# A nanobody against a Streptomyces peptidase inhibitor

The surface covered by this nanobody was a patch of strands and loops on a Streptomyces peptidase inhibitor. It mixed aromatic rings, exposed backbone and several charged side chains. All structures and binding outcomes here came from computation, and none was measured.

Target sequence, possibly one domain of the protein: MRTRAAIGAAAAAAFATVLVNAPGAAAEADPPGCGKEYFCAYSGENQTGQLVLKTKGNWSGSVAFRSAFNNGVRFPGADHVNVTYTVEGGTETACLHYNPGPGAYKANAVPGTRVVKVVWRGEC

Starting nanobody: EVQLVESGGGLVQAGGSLRLSCVASGIDIDNRNMAWYRQPPGNERDWVATIYEDVGDYADSVKGRFTVSRDNAKNTLYLQMNSLEPEDTATYYCWDHDLRIWGQGTLVTVSS

Predicted starting complex, target first:
């Protein structure tokens, strides 16, 4: 069982946050083409390939992607991002922290995933 | 030109209530991330409340006492403030996240 209905430790999500080693005081360096205050999505995993979405505000549409990065900066009330995405007959929403955390601020997506909405918010 | 204009501030006794309004012009506020911030006299600006989509989110200090809402027909964001305390004394500012614009502010003074 790949992603749905799975119970237990082996379940895989269509949109999985990338583990960060330790919480740091300093932000991770800007990914390619993704300056401060932007949410970005890429055609490859781990912010590789083409930059396919870049927004500093709310956004809606449909774009295929393999990774996402919230390069937002600390701004209480408006620095986290709800990312709504479609995959194999489902729609899910995940929340990404601003860079550098301590919460997850970047993630990879399985093939066939499309981001359809980005909504800026406060704390996840 | 986009403008946010706050009103409804004033002098109120502790325990009282006020409703602040933020009238927007030049944009449609429906589904935008908008927020209230406040600056107490001589202090830094603090976050108060954010509305994103139809969800209100609040700073711990105001949770349960303040409610953010909007009326899309009037293009107006509201902050309902109940059980006011002297520590709520501040200039209250309306904010639109996408455009990074502030209103001019409305002063709220809560007396003992």
């Amino acid at each position: 069982m790949r992603t749905r209905a799975a119970i237990g430790a082996a379940a895989a999500a269509a949109f999985a946050t990338v583990l960060v080693n330790a919480p740091g005081a300093a932000a991770e360096a800007d990914p390619p083409g993704c300056g401060k205050e932007y949410f970005c999505a890429y055609s490859g995993e781990n912010q590789t390939g083409q930059l396919v979405l870049k927004t500093k505000g709310n956004w809606s549409g449909s774009v295929a992607f393999r990774s996402a990065f919230n390069n937002g900066v600390r701004f209480p009330g408006a620095d986290h991002v709800n990312v709504t995405y479609t995959v194999e007959g489902g729609t899910e929403t995940a929340c990404l922290h601003y860079n550098p955390g301590p919460g997850a601020y970047k993630a990879n997506a399985v093939p066939g995933t499309r981001v359809v909405k980005v909504v800026w918010r406060g704390e996840c | 030109e986009v403008q946010l204009v706050e009103s409804g501030g004033g002098l109120v006794q502790a325990g009282g209530s006020l409703r602040l309004s933020c009238v927007a012009s030049g944009i449609d506020i429906d589904n935008r991330n908008m927020a209230w911030y406040r600056q107490p006299p001589g202090n830094e600006r603090d976050w108060v409340a954010t509305i994103y989509e139809d969800v209100g989110d609040y700073a711990d200090s105001v949770k349960g006492r303040f409610t953010v809402s909007r009326d899309n027909a009037k293009n107006t964001l509201y902050l309902q403030m109940n059980s006011l305390e002297p520590e709520d004394t501040a200039t209250y500012y309306c904010w639109d996240h996408d455009l990074r614009i502030w209103g001019q502010g409305t002063l709220v003074t809560v007396s003992s």

Numbering runs sequentially along each chain, without an antibody scheme. The binder's CDR1 lay near target N58 and W120, CDR2 reached target K117, V119 and R121, and CDR3 extended toward target E37 and K56. Framework aromatics covered target F75, P76 and G77.

Every replacement was in the binder. Each round was built on and compared with the working design, the best one so far.

## Round 1: T50→H, Y52→D, E53→I

We began in CDR2, where T50 hydrogen-bonded to the backbone of target G77, Y52 lay against target V119 and R121, and E53 formed a salt bridge with target K117 while touching V119. The variant was expected to be a far weaker binder. It had no reliable pose, and the blame could not be divided among the replacements.

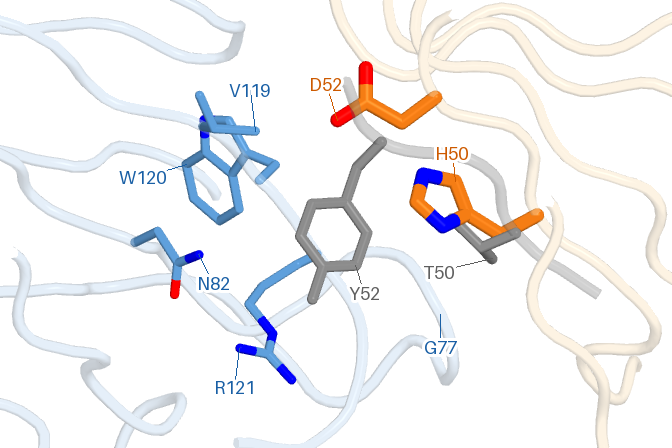
Y52→D and T50→H near target G77, V119 and R121, with old side chains gray, new ones orange and target residues blue. Throughout, dashed lines are the polar contacts of just the one model drawn; a bond that most other predictions lack is treated as absent in the text.

## Round 2: D98→L

In CDR3, D98 touched target G57 and hydrogen-bonded to the backbone of target N58. Leucine was predicted to improve binding and entered the working design.

L98 only grazed target K56 and G57. Binder N33 gained a hydrogen bond to target N58, while H97 lost target A78 and R100 lost its bond to the target K56 backbone. These contacts did not explain the gain, though leucine may have avoided the cost of stripping water from a charge.

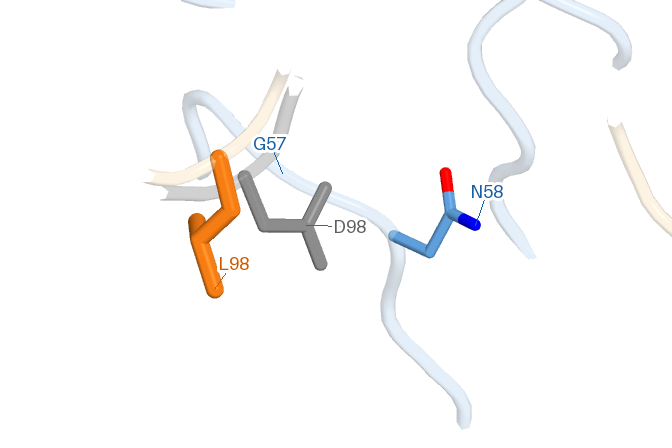
D98→L beside target G57 and N58.

## Round 3: N33→L, D54→G

N33 hydrogen-bonded to target N58 and the backbone of target W120, whereas D54 had no lasting contact. Together, the replacements were predicted to stabilize the complex, and both were kept.

L33 nestled against target A78, W120 and R121, while G54 remained uninvolved. Binder T50 now also rested on target G77, and L98 on target K56. Nonpolar packing at 33 plausibly outweighed the lost hydrogen bonds, but neither replacement was tested alone.

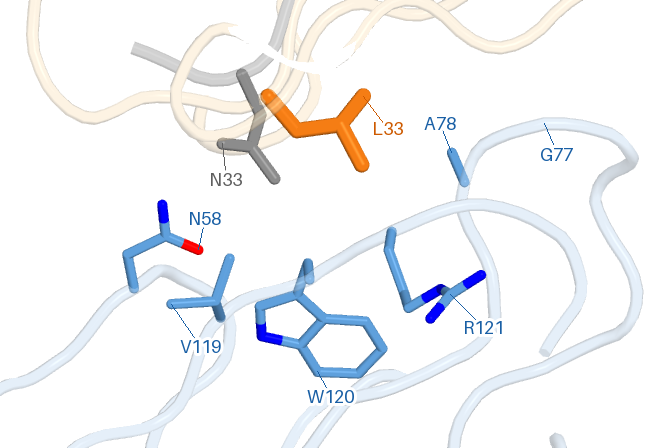
N33→L among target N58, A78, W120 and R121.

## Round 4: T50→S, Y52→R, D57→N

T50 sat against target G77, Y52 now hydrogen-bonded to target R121 as well as covering it and V119, and binder D57 brushed target G122 and E123. This combination was a much poorer predicted binder, with no dependable pose. Arginine facing target R121 may have been repelled, although the other replacements could have contributed.

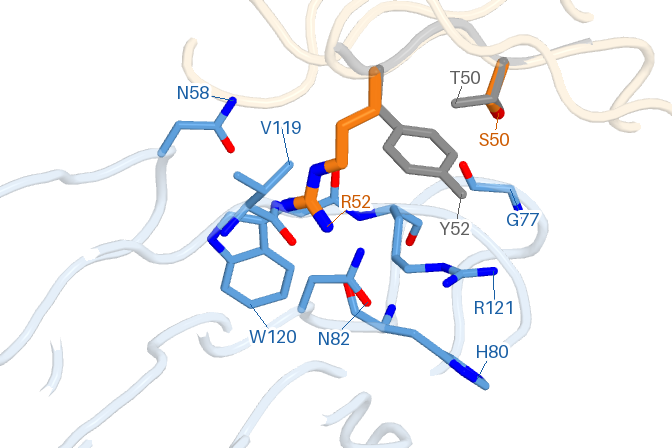
Y52→R and T50→S, overlaid on the earlier pose, near target G77, V119 and R121.

## Round 5: E53→R

E53 paired with target K117 and touched target V119. Reversing its charge was predicted to impair binding severely, and the model could not place the nanobody confidently. An attraction to the lysine had probably become a repulsion.

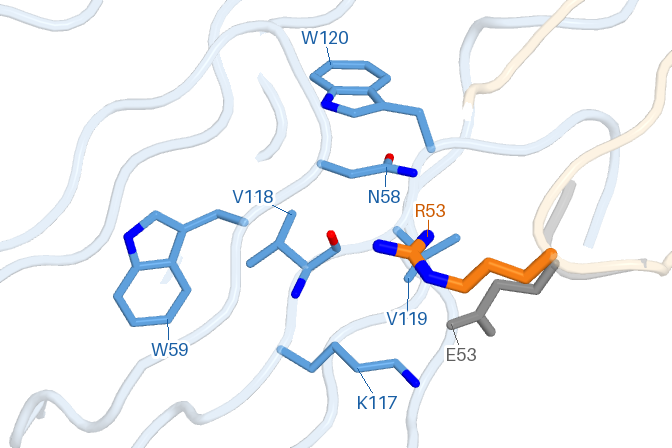
E53→R, overlaid on the earlier pose, beside target K117 and V119.

## Round 6: Y52→Q, L98→T, R100→F

Y52 covered target V119 and R121, L98 leaned on target K56, and R100 formed a salt bridge with target E37. The prediction was for a greatly destabilized complex of uncertain arrangement. An aromatic ring, a nonpolar contact and a charge pair had gone at once, so any could have mattered.

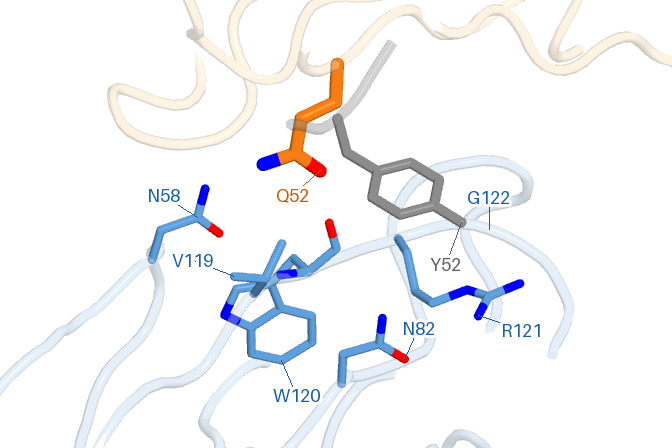
Y52→Q near target V119 and R121.

## Round 7: N31→D, L33→F, L98→W

The backbone of N31 hydrogen-bonded to target N58, L33 met target A78, W120 and R121, and L98 touched target K56. We were left with a far poorer predicted binder and no trustworthy pose. Two larger rings may have crowded the interface, though the added charge was another suspect.

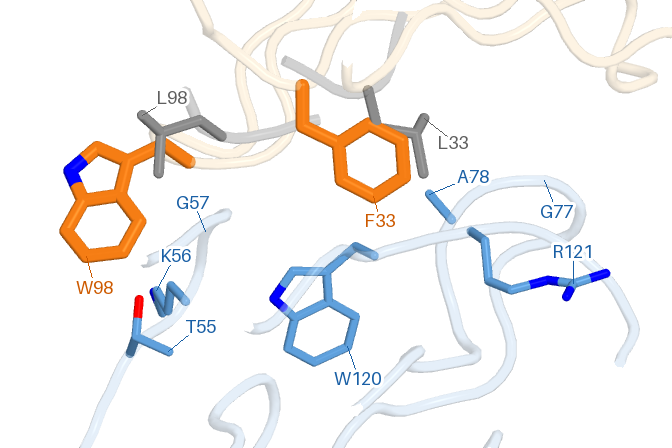
L33→F and L98→W near target K56, A78, W120 and R121.

## Round 8: H97→M

H97 rested against target W120. With methionine, the nanobody was expected to be a much weaker binder, and no convincing pose emerged. A flat, partly polar ring perhaps suited the tryptophan better than a flexible chain did.

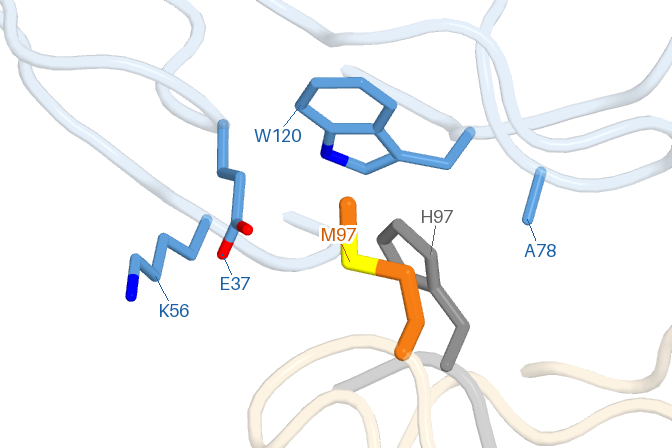
H97→M near target A78 and W120.

## Round 9: N31→A, L98→I

N31 reached target N58 through its backbone, and L98 lay against target K56. The pair was predicted to impair binding.

A31 kept the backbone bond, but I98 had no steady contact. Isoleucine branches closer to the backbone and may have missed the lysine, although an effect of alanine could not be excluded.

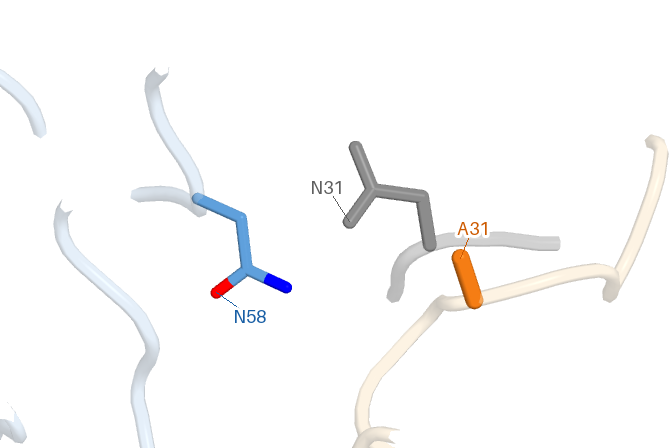
N31→A beside target N58.

## Round 10: L33→F, E53→D, W95→R

L33 touched target A78, W120 and R121, E53 paired with target K117, and W95 covered target F75 and A78. These replacements were predicted to destabilize the complex greatly, leaving its geometry unresolved. Extra bulk, a shorter acid and a charge on a nonpolar patch were all possible causes.

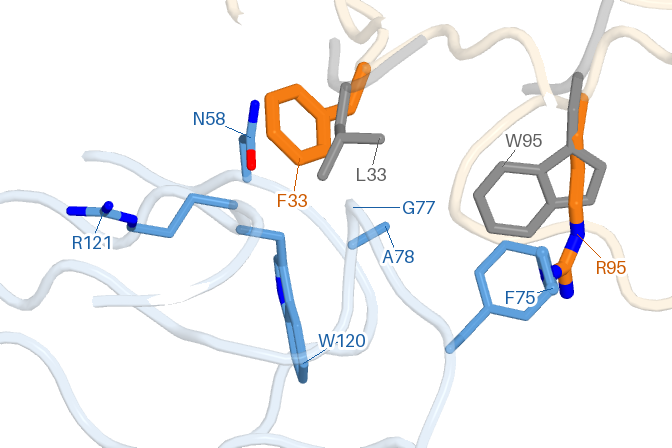
L33→F and W95→R near target F75, A78 and W120.

## Round 11: G54→D, L99→S, R100→K

Neither G54 nor L99 had a persistent target contact, while R100 paired with target E37. The variant was expected to be a stronger binder and became the working design, restoring the original D54.

K100 kept the salt bridge, and D54 and S99 stayed clear of the target. The contacts offered no explanation, and no single replacement could take the credit.

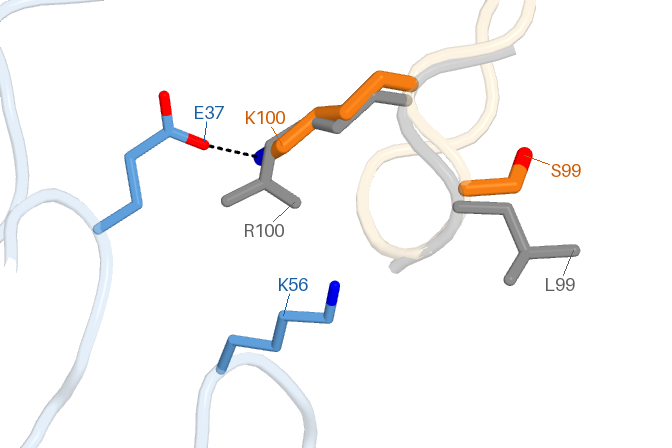
R100→K and L99→S near target E37 and K56.

## Round 12: W95→G, L98→I

W95 lay over target F75 and A78, and L98 against target K56. Predicted binding was badly impaired, with no credible pose. Removing the tryptophan probably left a cavity, though isoleucine had also appeared in the poorer variant of round 9.

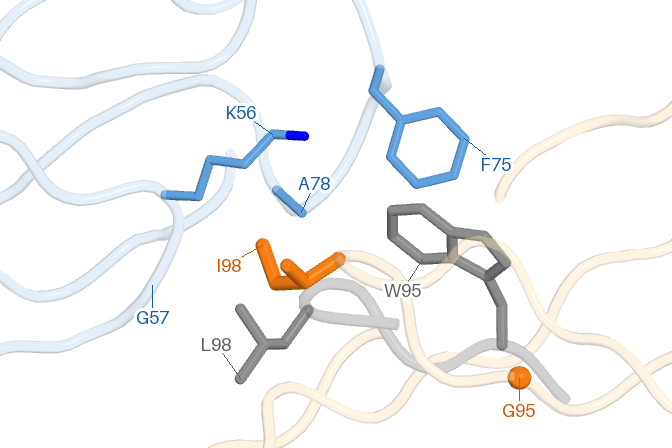
L98→I and W95→G near target K56, F75 and A78.

## Round 13: L33→Q

L33 fitted against target A78, W120 and R121. Glutamine made the nanobody a much poorer predicted binder.

Q33 still touched target A78 and W120 and added a hydrogen bond to the target G77 backbone. However, it lost target R121, and binder T50 no longer packed against G77. The new bond apparently could not repay the loss of a snug nonpolar fit.

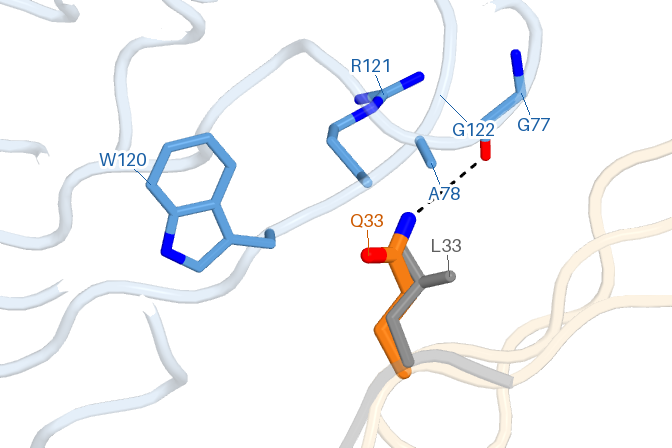
L33→Q among target G77, A78, W120 and R121.

## Round 14: T50→L

T50 both touched target G77 and hydrogen-bonded to its backbone. Leucine was predicted to destabilize the complex sharply, and no pose was secure. It lacked the hydroxyl and was probably too large for so close an approach.

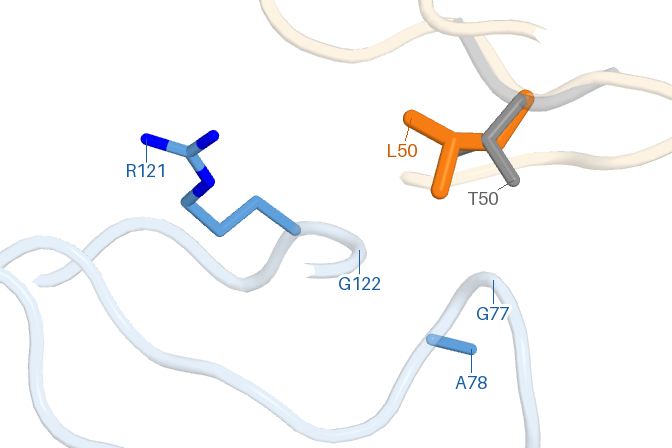
T50→L, overlaid on the earlier pose, near target G77 and A78.

## Round 15: Y52→L

Y52 lay across target V119 and R121 and hydrogen-bonded to the latter. The leucine variant was expected to be a weaker binder.

L52 still touched both residues, but the hydrogen bond was gone, as was the packing of binder T50 on target G77. Nonpolar bulk seemed to do only part of tyrosine's job.

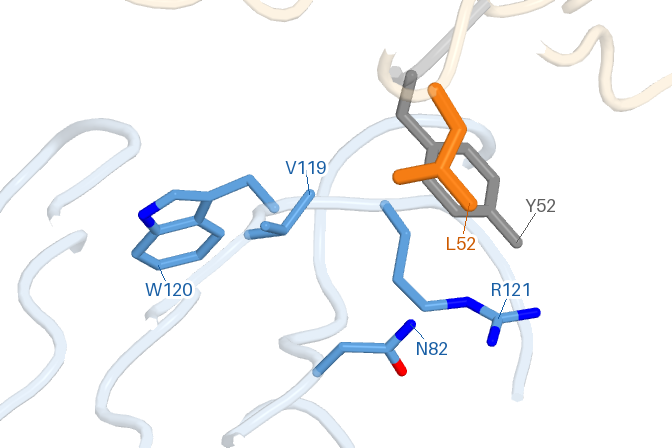
Y52→L beside target V119 and R121.

## Round 16: L33→Y

L33 occupied the space by target A78, W120 and R121. Tyrosine was predicted to impair binding greatly and gave no reliable pose. Its ring was probably too big, consistent with the two combinations containing phenylalanine here.

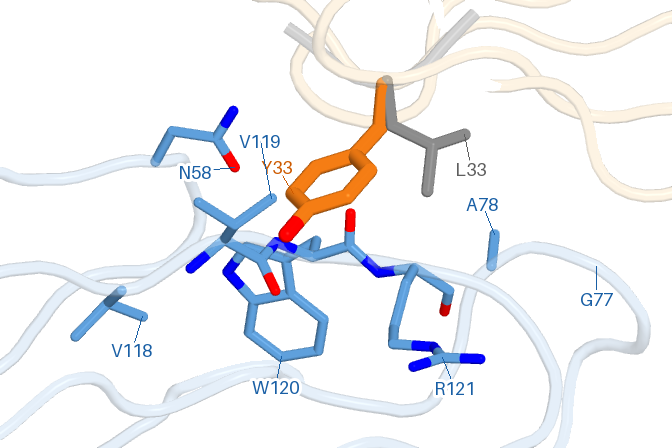
L33→Y, overlaid on the earlier pose, among target A78, W120 and R121.

## Round 17: R32→K, Y52→L

R32 only skimmed target N58, while Y52 engaged target V119 and R121. The result was a far poorer predicted binder that could not be placed with confidence. Since Y52→L alone had cost less, R32→K appeared to add to the loss, for reasons its faint contact did not reveal.

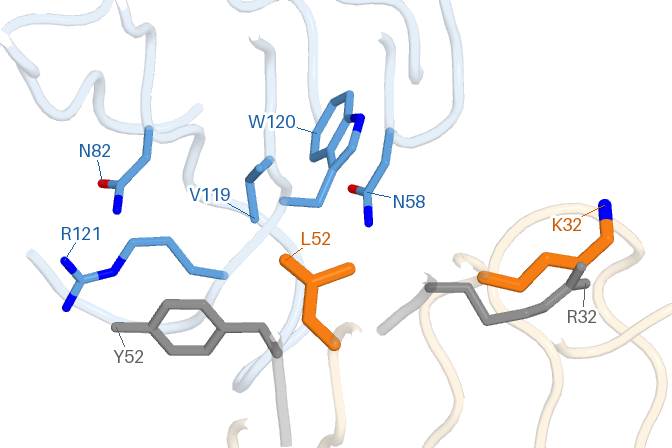
Y52→L and R32→K near target N58, V119 and R121.

## Round 18: L33→G, T50→F, L98→F

L33 met target A78, W120 and R121, T50 bonded to target G77, and L98 touched target K56. A much weaker binder was expected, and its pose was uncertain. A gap at 33 and crowding at 50 or 98 were plausible but inseparable causes.

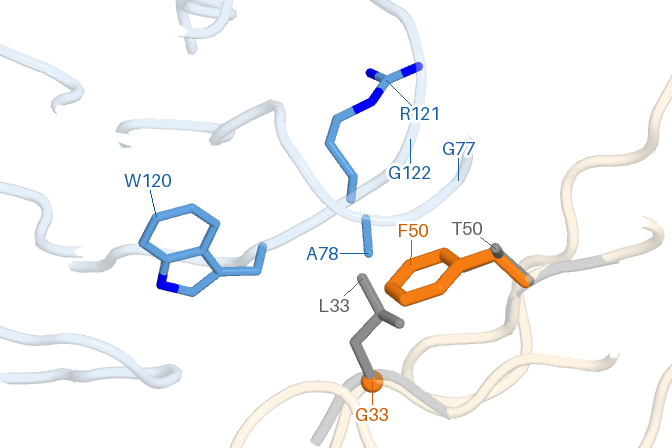
T50→F and L33→G, overlaid on the earlier pose, near target G77, A78 and W120.

## Round 19: R32→F

R32 made only glancing contact with target N58. Phenylalanine was predicted to destabilize the complex.

F32 settled against target N58, but binder N31 lost its bond to that residue, Y52 lost target V119, and L98 lost target K56. Making one contact may have shifted the nanobody away from others.

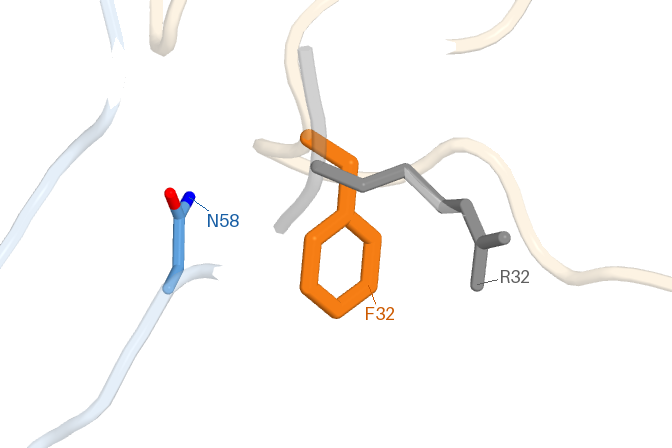
R32→F beside target N58.

## The resulting design

The best design came from round 11 and carried N33→L, D98→L, L99→S and R100→K. It was expected to be a far stronger binder than the start, with a confidently modelled interface.

Final sequence: EVQLVESGGGLVQAGGSLRLSCVASGIDIDNRLMAWYRQPPGNERDWVATIYEDVGDYADSVKGRFTVSRDNAKNTLYLQMNSLEPEDTATYYCWDHLSKIWGQGTLVTVSS

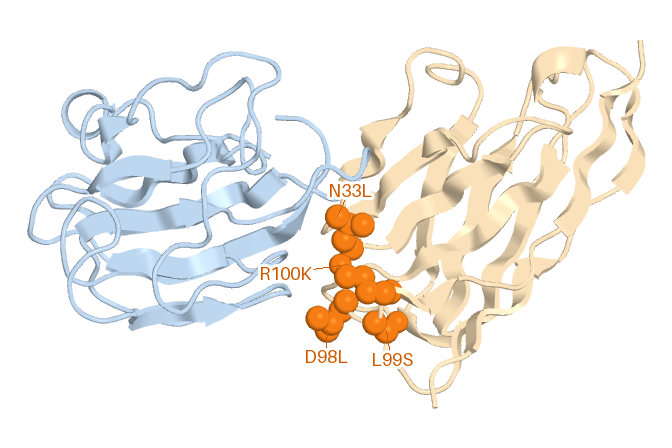
The whole complex, with the target pale blue, the binder pale orange and side chains that differ from the start as orange spheres.

## What this target wanted

The predictions favored a closely fitted core: a medium nonpolar leucine at binder position 33 against target A78, W120 and R121, histidine at 97 on target W120, and small, hydrogen-bonding threonine at 50 by target G77. Tyrosine at 52 supplied both a ring and a hydroxyl for target V119 and R121. Binder Y37, W47, W95 and W102 covered the target's F75–A78 loop, though only W95 was varied, and never alone.

Around that core, the predictions favored glutamate at 53 opposite target K117, leucine at 98 beside target K56, and arginine at 32. Both arginine and lysine at 100 paired with target E37.

The modelled choices to avoid were a ring or glutamine at 33, extra bulk at 50, a positive charge at 53, and loss of the rings at 52 or 97. An added contact did not ensure a better predicted binder when neighboring contacts were lost.